# Walking Through a Computed Minibinder Design Run Against Cytochrome c

The target is cytochrome c from Hyphomicrobiales, and the sequence shown may be one domain of it.

Target sequence: MKLAIFALTIAATTVSIPLQSVAADDPILTRQALMKSVGAATKAAGAIVKGEAEYDAVTAELTMRVMHGAAVGFSHYFPEGSDTGHKNEASPEIWKDMTGFIAARDKFKDDSAAAIGNASKGADEFKQAFLSVVANCKSCHEKYRVKK

Starting minibinder sequence: QDFDNYDFTDEQQPIVQKVLNAVFVEGDDPDKSDWTDEEQFLYLAAKKAVKNGDASEEEVVDTLAWLFDLLD

Co-folded model of the target and the binder:
């Protein structure tokens, strides 16, 4: 009595070449999403400094970490030719003065990095840290944002 | 010299006046012990604007209007 054991080798060949590079993210949509994340952090931090929410050191630090994360990458998403589309609010001044724009981003990055360490020290230190960071919003938007 | 671009609400106007008085009239150490957290935060912002060389009343008002919009 012969037991024949057939080893069935199933070669699963999937030739799916997703041709598309899902191209790099749209830089306009990406920088808008970064500003949305900063806006959410601003709302949470704002509630604390206005007394609408109780100070919490972890939450305070988190809001400054969100702002810093956005700041680190922000200027990467302003390539040449991205000055139009998607209800873009970027001023042409950015591309006329890219050096000044990067310097403004660097200040936002450095101030938010310092704010991470200070935000968890107490409610009064968080108010000062948050104020130092959001002052960058005013100065940058006055120069590099077209108001609707 | 026209800065009527700021349209503070009836609730905001007394806050703005309180902060301006504390910054420009009451000297370095106004009594803020009965101020709200929001009023104290806005005072800190006004003092920072003055420290950065934005010493005019108009520039402080611009900063406060901007913060009301930001935090709304």
């Amino acid at each position: 009595m012969k037991l024949a054991i057939f080893a069935l080798t199933i070669a699963a060949t999937t030739v799916s070449i997703p041709l598309q590079s899902v191209a790099a993210d749209d830089p306009i949509l990406t920088r808008q999403a970064l500003m949305k994340s900063v806006g959410a952090a601003t709302k949470a931090a704002g509630a604390i400094v206005k007394g609408e929410a109780e100070y919490d050191a972890v939450t305070a630090e988190l809001t400054m970490r969100v702002m810093h994360g956005a700041a680190v990458g922000f200027s990467h998403y302003f390539p040449e030719g991205s000055d139009t589309g998607h209800k873009n609010e970027a001023s042409p001044e950015i591309w006329k003065d890219m050096t000044g724009f990067i310097a403004a981003r660097d200040k936002f990055k450095d101030d938010s990095a310092a704010a991470i360490g200070n935000a968890s020290k107490g409610a009064d230190e968080f108010k000062q840290a948050f104020l130092s960071v959001v002052a960058n919003c005013k100065s940058c938007h006055e120069k590099y944002r077209v108001k609707k | 010299q026209d800065f009527d671009n700021y349209d503070f609400t009836d609730e905001q106007q007394p806050i703005v006046q309180k902060v301006l008085n504390a910054v420009f009239v009451e000297g370095d150490d106004p009594d803020k012990s009965d101020w709200t957290d929001e009023e104290q935060f806005l005072y800190l912002a006004a003092k920072k604007a003055v420290k950065n060389g934005d010493a005019s009343e108009e520039e402080v008002v611009d900063t406060l209007a901007w913060l009301f919009d930001l935090l709304d």

Every structure, contact and outcome described here was computed by a model, and none has been tested by experiment.

## Step 1: Phe41Pro/Leu44Asn

Both mutations fell in the binder's second helix. Phe41 packed against the target's Val49, Lys127, Phe130 and Leu131, while Leu44 rested on the target's Gln128. Proline is a poor fit inside a helix, and asparagine swaps a greasy side chain for a polar one.

The double mutant was predicted to bind far worse than the starting design, which remained the best design so far. The model gave no reliable placement for the variant, so its new contacts cannot be read. A likely reason is the loss of Phe41's broad hydrophobic surface, though the pair does not show which mutation did more harm.

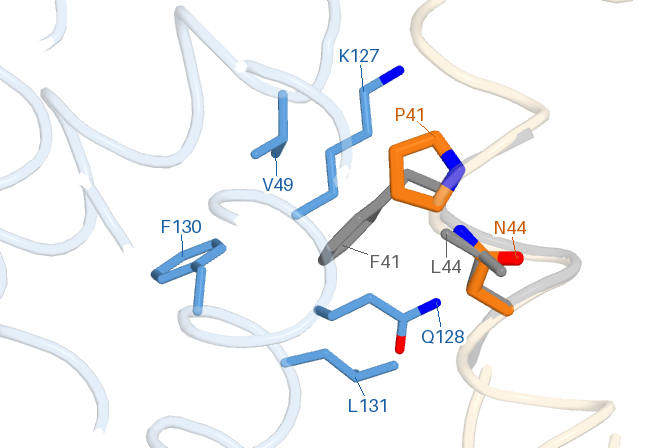
Close-up of Phe41Pro/Leu44Asn laid onto the earlier design's pose, with old side chains gray, new ones orange and the target's Val49, Lys127, Gln128, Phe130 and Leu131 blue. Only one of the repeated predictions is pictured each time, with dashes for its possible hydrogen bonds; only those that persist from model to model count as bonds in the text.

## Step 2: Leu44Met/Trp66Phe

Leu44 was changed again, this time to methionine, together with Trp66 in the third helix. Trp66 packed on the target's Val134, Cys137 and Lys138.

This pair outperformed the best design so far in silico, and both mutations were carried forward. Met44 now reached the target's Lys127 and Leu131 as well as Gln128. Phe66 kept Cys137 and Lys138 but gave up Val134. Elsewhere, binder Asp37 lost its salt bridge with Lys127, and binder Lys48 no longer packed on Leu131. The long, flexible methionine probably covers more of the surface, but the two mutations were not separated.

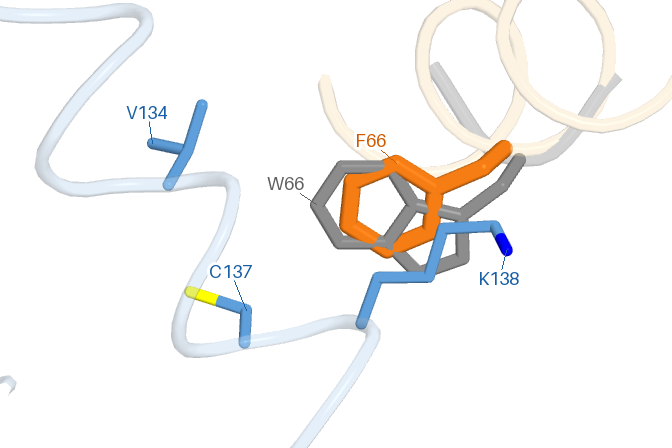
Close-up of Trp66Phe with the target's Val134, Cys137 and Lys138.

## Step 3: Pro14Ala/Lys32Leu

Pro14 sits in the binder's first helix and Lys32 in a loop. Neither had a lasting contact with the target.

Computed binding stayed about level, and neither mutation was kept. Ala14 and Leu32 did not touch the target either, which fits the flat result.

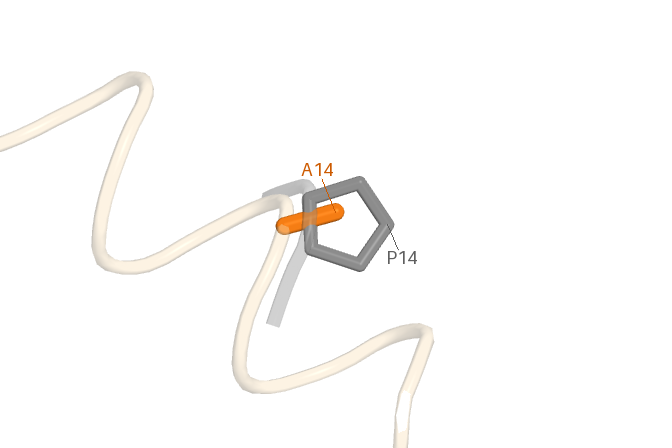
Close-up of Pro14Ala, with no target residue close enough to be drawn.

## Step 4: Glu38Asn/Leu70Phe

Glu38, in the second helix, lay against the target's Lys50. Leu70, in the third, packed on the target's Thr42 and Val134. The first mutation removed a negative charge and the second enlarged a hydrophobic side chain.

The model predicted much weaker binding, so the best design so far was unchanged. It also gave no trustworthy pose, leaving the new contacts unknown. Losing a negative charge beside a lysine may have hurt, as may the bulkier ring; the pair cannot say which.

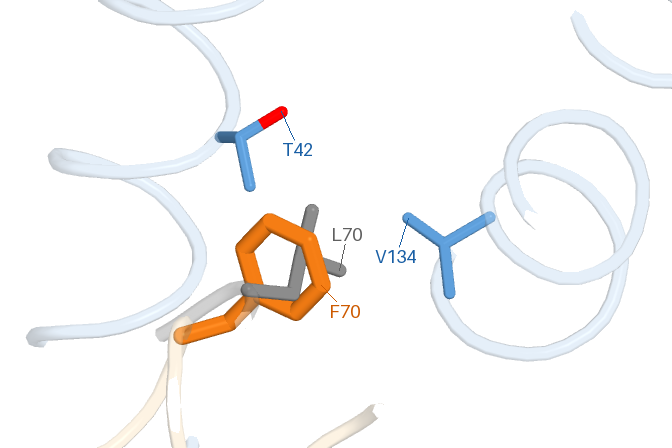
Close-up of Leu70Phe laid onto the earlier design's pose, with the target's Thr42 and Val134.

## Step 5: Asp37Glu

This single mutation lengthened an acidic side chain in the second helix while keeping its charge. Asp37 packed on the target's Gly51.

Glu37 was predicted to strengthen binding, and it joined the best design so far. Its own listed contact was still Gly51, while binder Lys48 regained its packing on the target's Leu131. The longer side chain may suit this spot better, but the contacts explain the gain only in part.

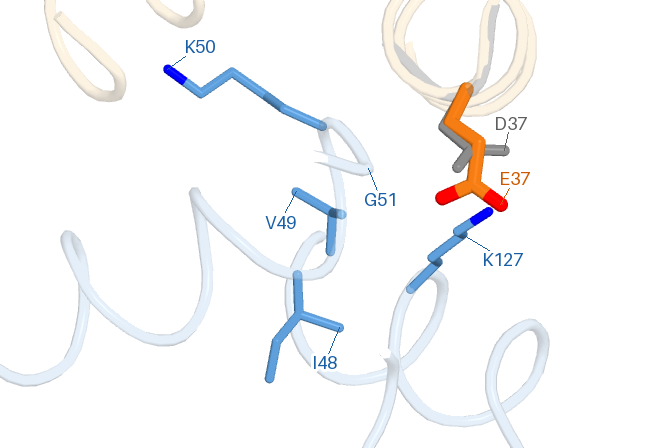
Close-up of Asp37Glu with the target's Ile48, Val49, Lys50, Gly51 and Lys127.

## Step 6: Pro14Ala/Leu42Tyr/Lys47Met

Pro14Ala returned, now alongside two mutations in the second helix. None of the three original residues held a lasting contact with the target.

Computed binding went up, and all three mutations were carried forward. Tyr42 packed on the target's Lys50, whereas Ala14 and Met47 still touched nothing there. Nearby, Glu37 came to pack on Lys127, and Glu38 formed a backbone-to-backbone hydrogen bond with Lys50, although its charge now lay close to the target's like-charged Glu52. The tyrosine, large and aromatic, is the likeliest contributor, but this step alone does not prove it.

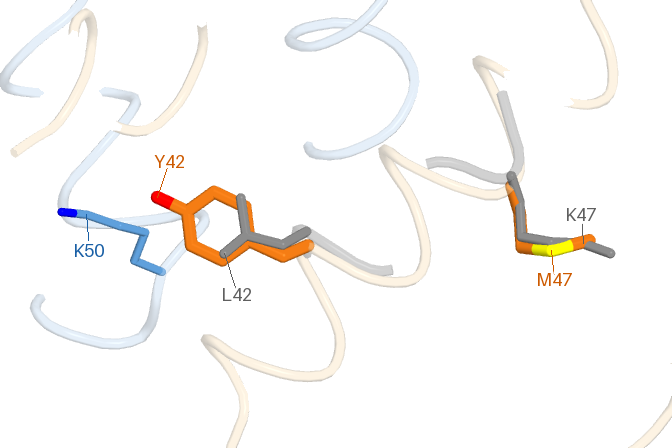
Close-up of Leu42Tyr and Lys47Met with the target's Lys50.

## Step 7: Asn5Gly

Asn5 lies in a loop near the start of the binder, away from the target.

The mutation left the prediction essentially where it was, and it was not adopted. Gly5 made no contact either, so there was little at the interface for it to alter.

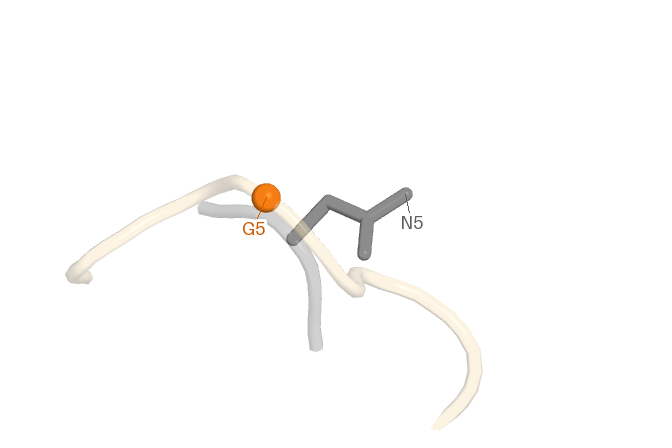
Close-up of Asn5Gly, with no target residue close enough to be drawn.

## Step 8: Asp62Ala/Leu70Phe

Both positions are in the third helix. Asp62 formed a salt bridge with the target's Lys138, with the target's Glu142 an unfavorable like charge nearby. Leu70 packed on Thr42 and Val134, and its backbone hydrogen-bonded to Lys43.

In silico, the pair underperformed the best design so far by a wide margin and was dropped. Ala62 had only a faint contact with Lys138. Phe70 added Cys137 to its packing but lost the hydrogen bond to Lys43. Binder Leu67 and Leu71 also lost packing, on Leu131 and on Gly46 and Lys50 respectively. The larger ring may have shifted its neighbors, but the missing charge is an equally open explanation.

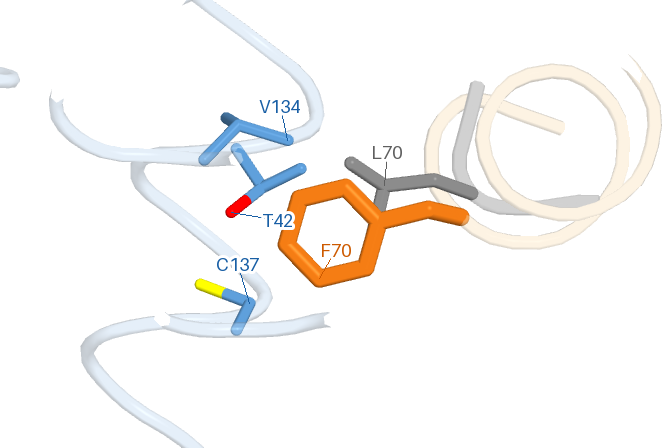
Close-up of Leu70Phe with the target's Thr42, Val134 and Cys137.

## Step 9: Met44Glu

Met44 packed on the target's Lys127, Gln128 and Leu131. Glutamate put a negative charge in its place, beside a lysine.

Despite that apparent match, the variant was predicted to bind far worse, and Met44 stayed. Glu44 did form a salt bridge with Lys127 and a hydrogen bond to Gln128, but it lost Leu131. Glu37 lost both its packing and its salt bridge with Lys127, and Ala45 came away from Leu131, while Phe41 gained a contact with Lys50. The new charge probably competed for a lysine already in use, at the cost of hydrophobic contact.

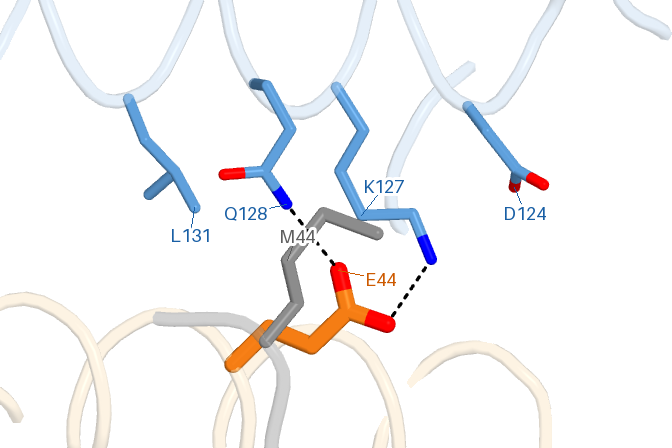
Close-up of Met44Glu with the target's Asp124, Lys127, Gln128 and Leu131.

## Step 10: Glu57Arg/Thr63Asp

These two third-helix residues had no lasting contact with the target. One mutation reversed a charge; the other introduced a negative one.

Computed binding barely moved, and the best design so far was retained. Arg57 remained out of contact. Asp63 formed a salt bridge with the target's Lys138, while binder Leu71 lost its packing on Lys50. Since Asp62 already paired with Lys138, a second acid there may simply add little.

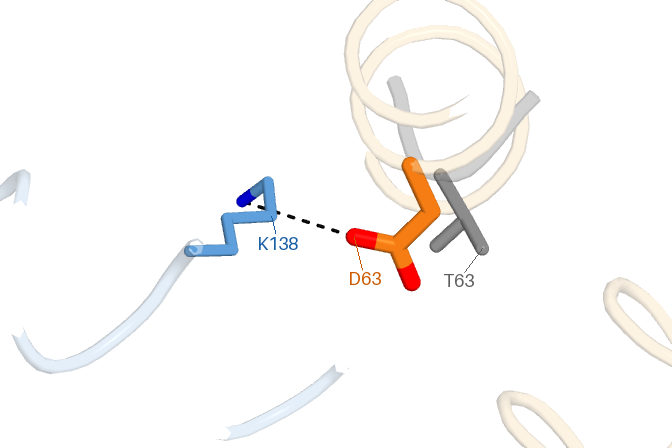
Close-up of Thr63Asp with the target's Lys138.

## Step 11: Asp29Lys

Asp29 is a loop residue with no lasting target contact, and lysine reversed its charge.

The variant performed about as well as the best design so far, which was kept. Lys29 found no partner on the target, so the reversal seems to have happened too far away to matter.

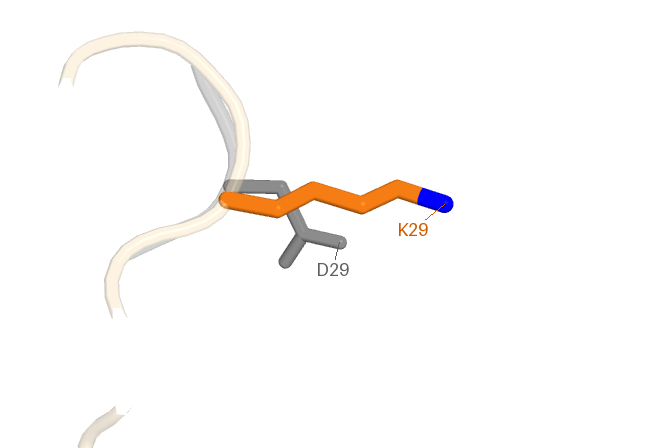
Close-up of Asp29Lys, with no target residue close enough to be drawn.

## Step 12: Tyr42Gln/Asp62Tyr

Tyr42 packed on the target's Lys50. Asp62 held its salt bridge with Lys138, near Glu142. The pair removed an aromatic ring from one helix and a negative charge from another.

A large drop in predicted binding followed, and neither mutation was kept. No dependable pose emerged, so the replacement contacts are unknown. Both losses are plausible causes, and the result does not divide the blame.

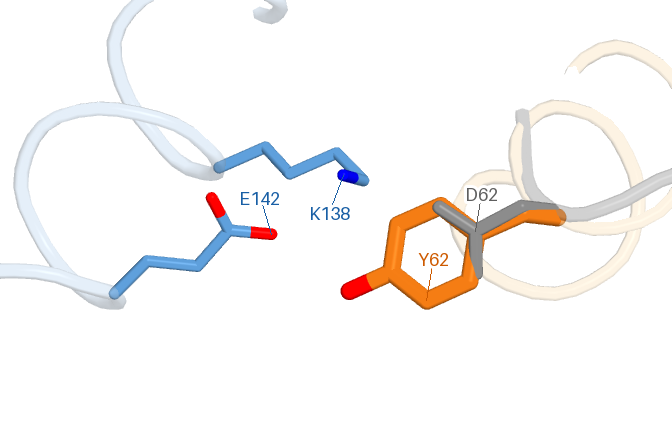
Close-up of Asp62Tyr laid onto the earlier design's pose, with the target's Lys138 and Glu142.

## Step 13: Tyr42Leu

This mutation restored the original leucine at position 42 and left the rest of the best design so far alone. The tyrosine's contact was with the target's Lys50.

The reversal was predicted to weaken binding, so Tyr42 was retained. Leu42 had no lasting contact. Glu37 also lost its packing on Lys127, and Glu38 lost its backbone hydrogen bond with Lys50, along with its closeness to Glu52. With Ala14 and Met47 still present, this isolates a predicted benefit of the tyrosine, probably from its larger aromatic surface over the lysine.

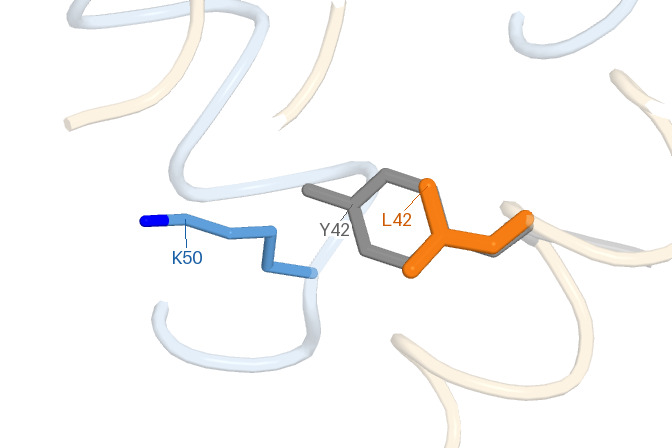
Close-up of Tyr42Leu with the target's Lys50.

## Step 14: Glu38Leu

Glu38 packed on the target's Lys50, shared a backbone-to-backbone hydrogen bond with it, and sat near the like-charged Glu52. Leucine removed the charge but kept a fair-sized side chain.

Computed binding went down, and the glutamate stayed. Leu38 still packed on Lys50, but the backbone hydrogen bond was gone. Glu37 lost packing on Lys127, Tyr42 on Lys50, and Leu71 on Gly46. Relief from Glu52 evidently did not compensate; a negative charge probably suits this lysine-rich edge better than a greasy side chain.

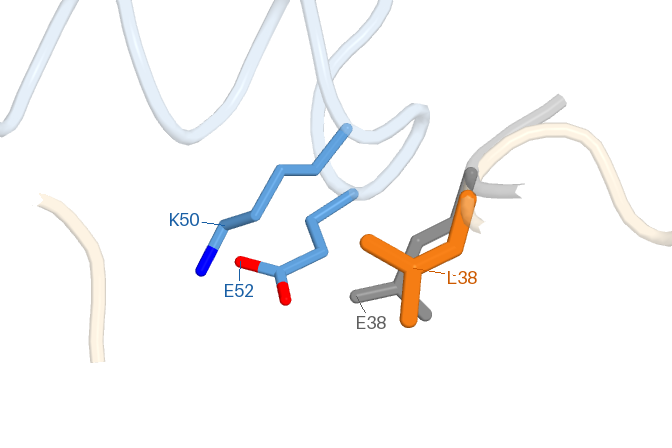
Close-up of Glu38Leu with the target's Lys50 and Glu52.

## Step 15: Gln17Arg/Glu26Asp

Both residues belong to the first helix, and neither had a lasting contact with the target.

The prediction was nearly unchanged, and the mutations were not adopted. The new side chains made no contact, yet Asp62 lost its salt bridge with Lys138 and its closeness to Glu142. The contacts do not explain why that loss carried no clear penalty.

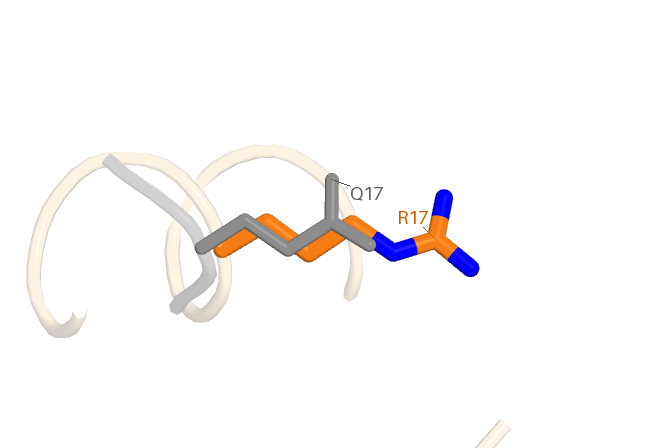
Close-up of Gln17Arg, with no target residue close enough to be drawn.

## Step 16: Glu57Arg

Here the charge reversal at position 57 was tried alone. Glu57 had no lasting contact with the target.

It was predicted to bind about as well as the best design so far, which did not change. Arg57 touched nothing on the target, consistent with a position outside the interface.

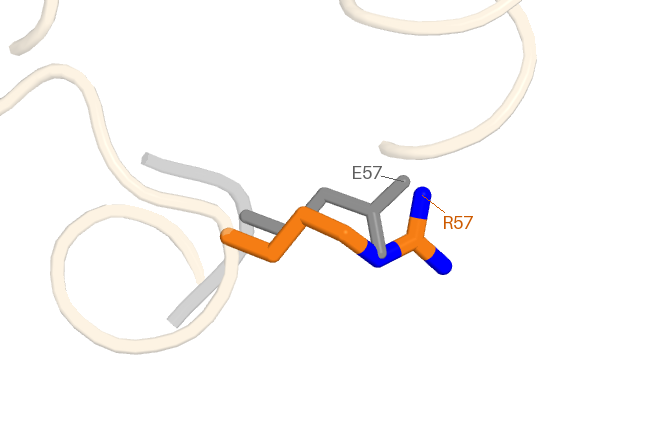
Close-up of Glu57Arg, with no target residue close enough to be drawn.

## Step 17: Phe41Trp

Phe41 packed on the target's Val49, Lys127, Phe130 and Leu131. Tryptophan is also aromatic, but larger, and can hydrogen-bond through its side chain.

The larger ring underperformed in silico, and Phe41 was kept. Trp41 held all four contacts, added Val134, and hydrogen-bonded to the backbone of Lys127. Glu37 gained a hydrogen bond to the backbone of Gly51, and Leu71 gained packing on Thr42. Against this, Glu37 lost packing on Lys127, Ala45 lost Leu131, and Lys48 lost its hydrogen bond to Gln128. The extra bulk may have disturbed a neighborhood that already fitted well.

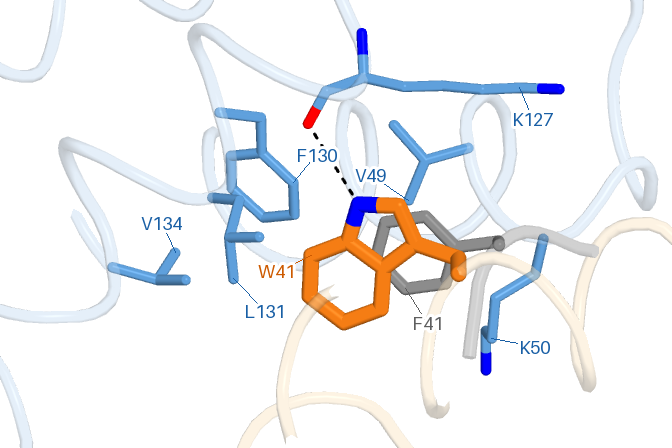
Close-up of Phe41Trp with the target's Val49, Lys50, Lys127, Phe130, Leu131 and Val134.

## Step 18: Phe3Leu/Asn21Asp/Thr63Asp

Thr63Asp appeared again, with one mutation in the first loop and one in the first helix. None of the three original residues had a lasting target contact.

Predicted binding was about the same, so nothing was carried forward. Leu3 and Asp21 stayed clear of the target. Asp63 paired with Lys138, but Asp62 lost its own salt bridge there. One acid apparently took over from the other, which may be why little changed.

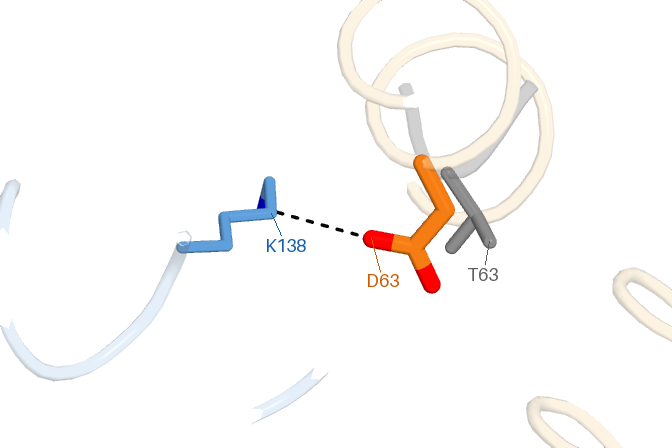
Close-up of Thr63Asp with the target's Lys138.

## Step 19: Glu38Trp/Phe41Trp/Leu70Ile

Three interface positions changed together. Glu38 contacted Lys50 near Glu52; Phe41 packed on Val49, Lys127, Phe130 and Leu131; and Leu70 packed on Thr42 and Val134, with its backbone hydrogen-bonded to Lys43.

The triple mutant was predicted to bind far worse, and the best design so far stood. Without a credible pose, the new contacts cannot be described. Added bulk and a lost negative charge are likely problems, but their shares cannot be separated.

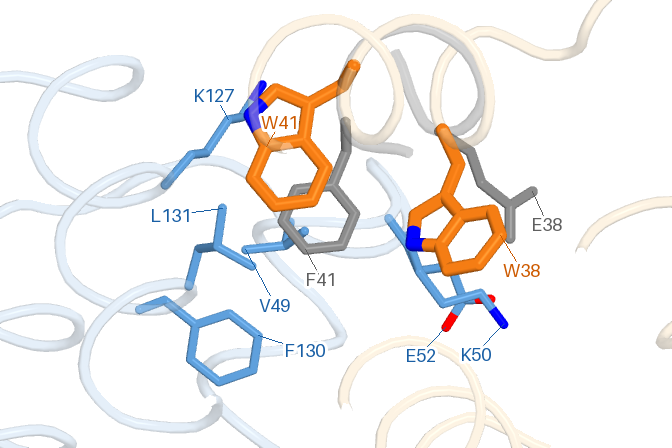
Close-up of Phe41Trp and Glu38Trp with the target's Val49, Lys50, Glu52, Lys127, Phe130 and Leu131.

## The design that came out on top

The overall best was the design from step 6, carrying Pro14Ala, Asp37Glu, Leu42Tyr, Leu44Met, Lys47Met and Trp66Phe. It is predicted to bind far better than the starting design.

Best design sequence: QDFDNYDFTDEQQAIVQKVLNAVFVEGDDPDKSDWTEEEQFYYMAAMKAVKNGDASEEEVVDTLAFLFDLLD

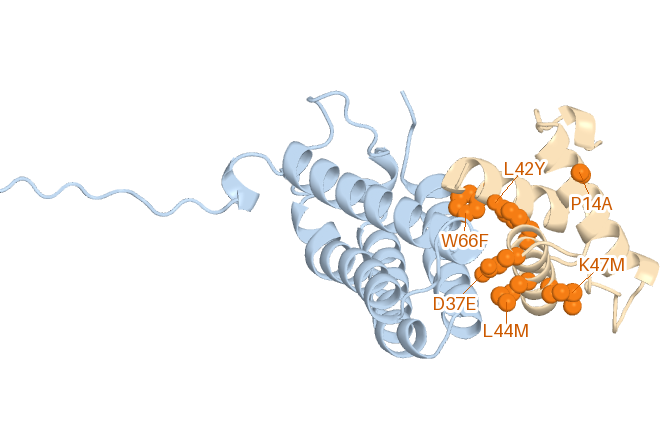
The whole final complex, with the target pale blue, the binder pale orange and the side chains that differ from the start shown as orange spheres.

## What this target wants from a binder

The predictions favor a hydrophobic core framed by negative charge. At the core, Phe41 covers the target's Val49, Lys127, Phe130 and Leu131; tryptophan was worse there, even with more contacts. Position 44 favors a flexible, uncharged side chain: methionine was part of a gain, while glutamate alone was strongly unfavorable. Phenylalanine at 66 came with that same gain, so its own value is unproven. Leu70 looks worth keeping, although its replacements were only tested alongside other mutations.

Around the core, the target's lysines favor acids and one aromatic ring. Glutamate beat aspartate at 37, glutamate beat leucine at 38, and tyrosine beat leucine at 42, beside Lys50. Asp62 can pair with Lys138, but its importance is uncertain: replacing it came with large losses only in pairs, and its salt bridge twice disappeared without clear cost.

The predictions advise against placing a charge in the hydrophobic core, adding bulk where packing is already close, or counting contacts as if each were a gain. Changes away from the interface, such as those at positions 5, 29 and 57, did little.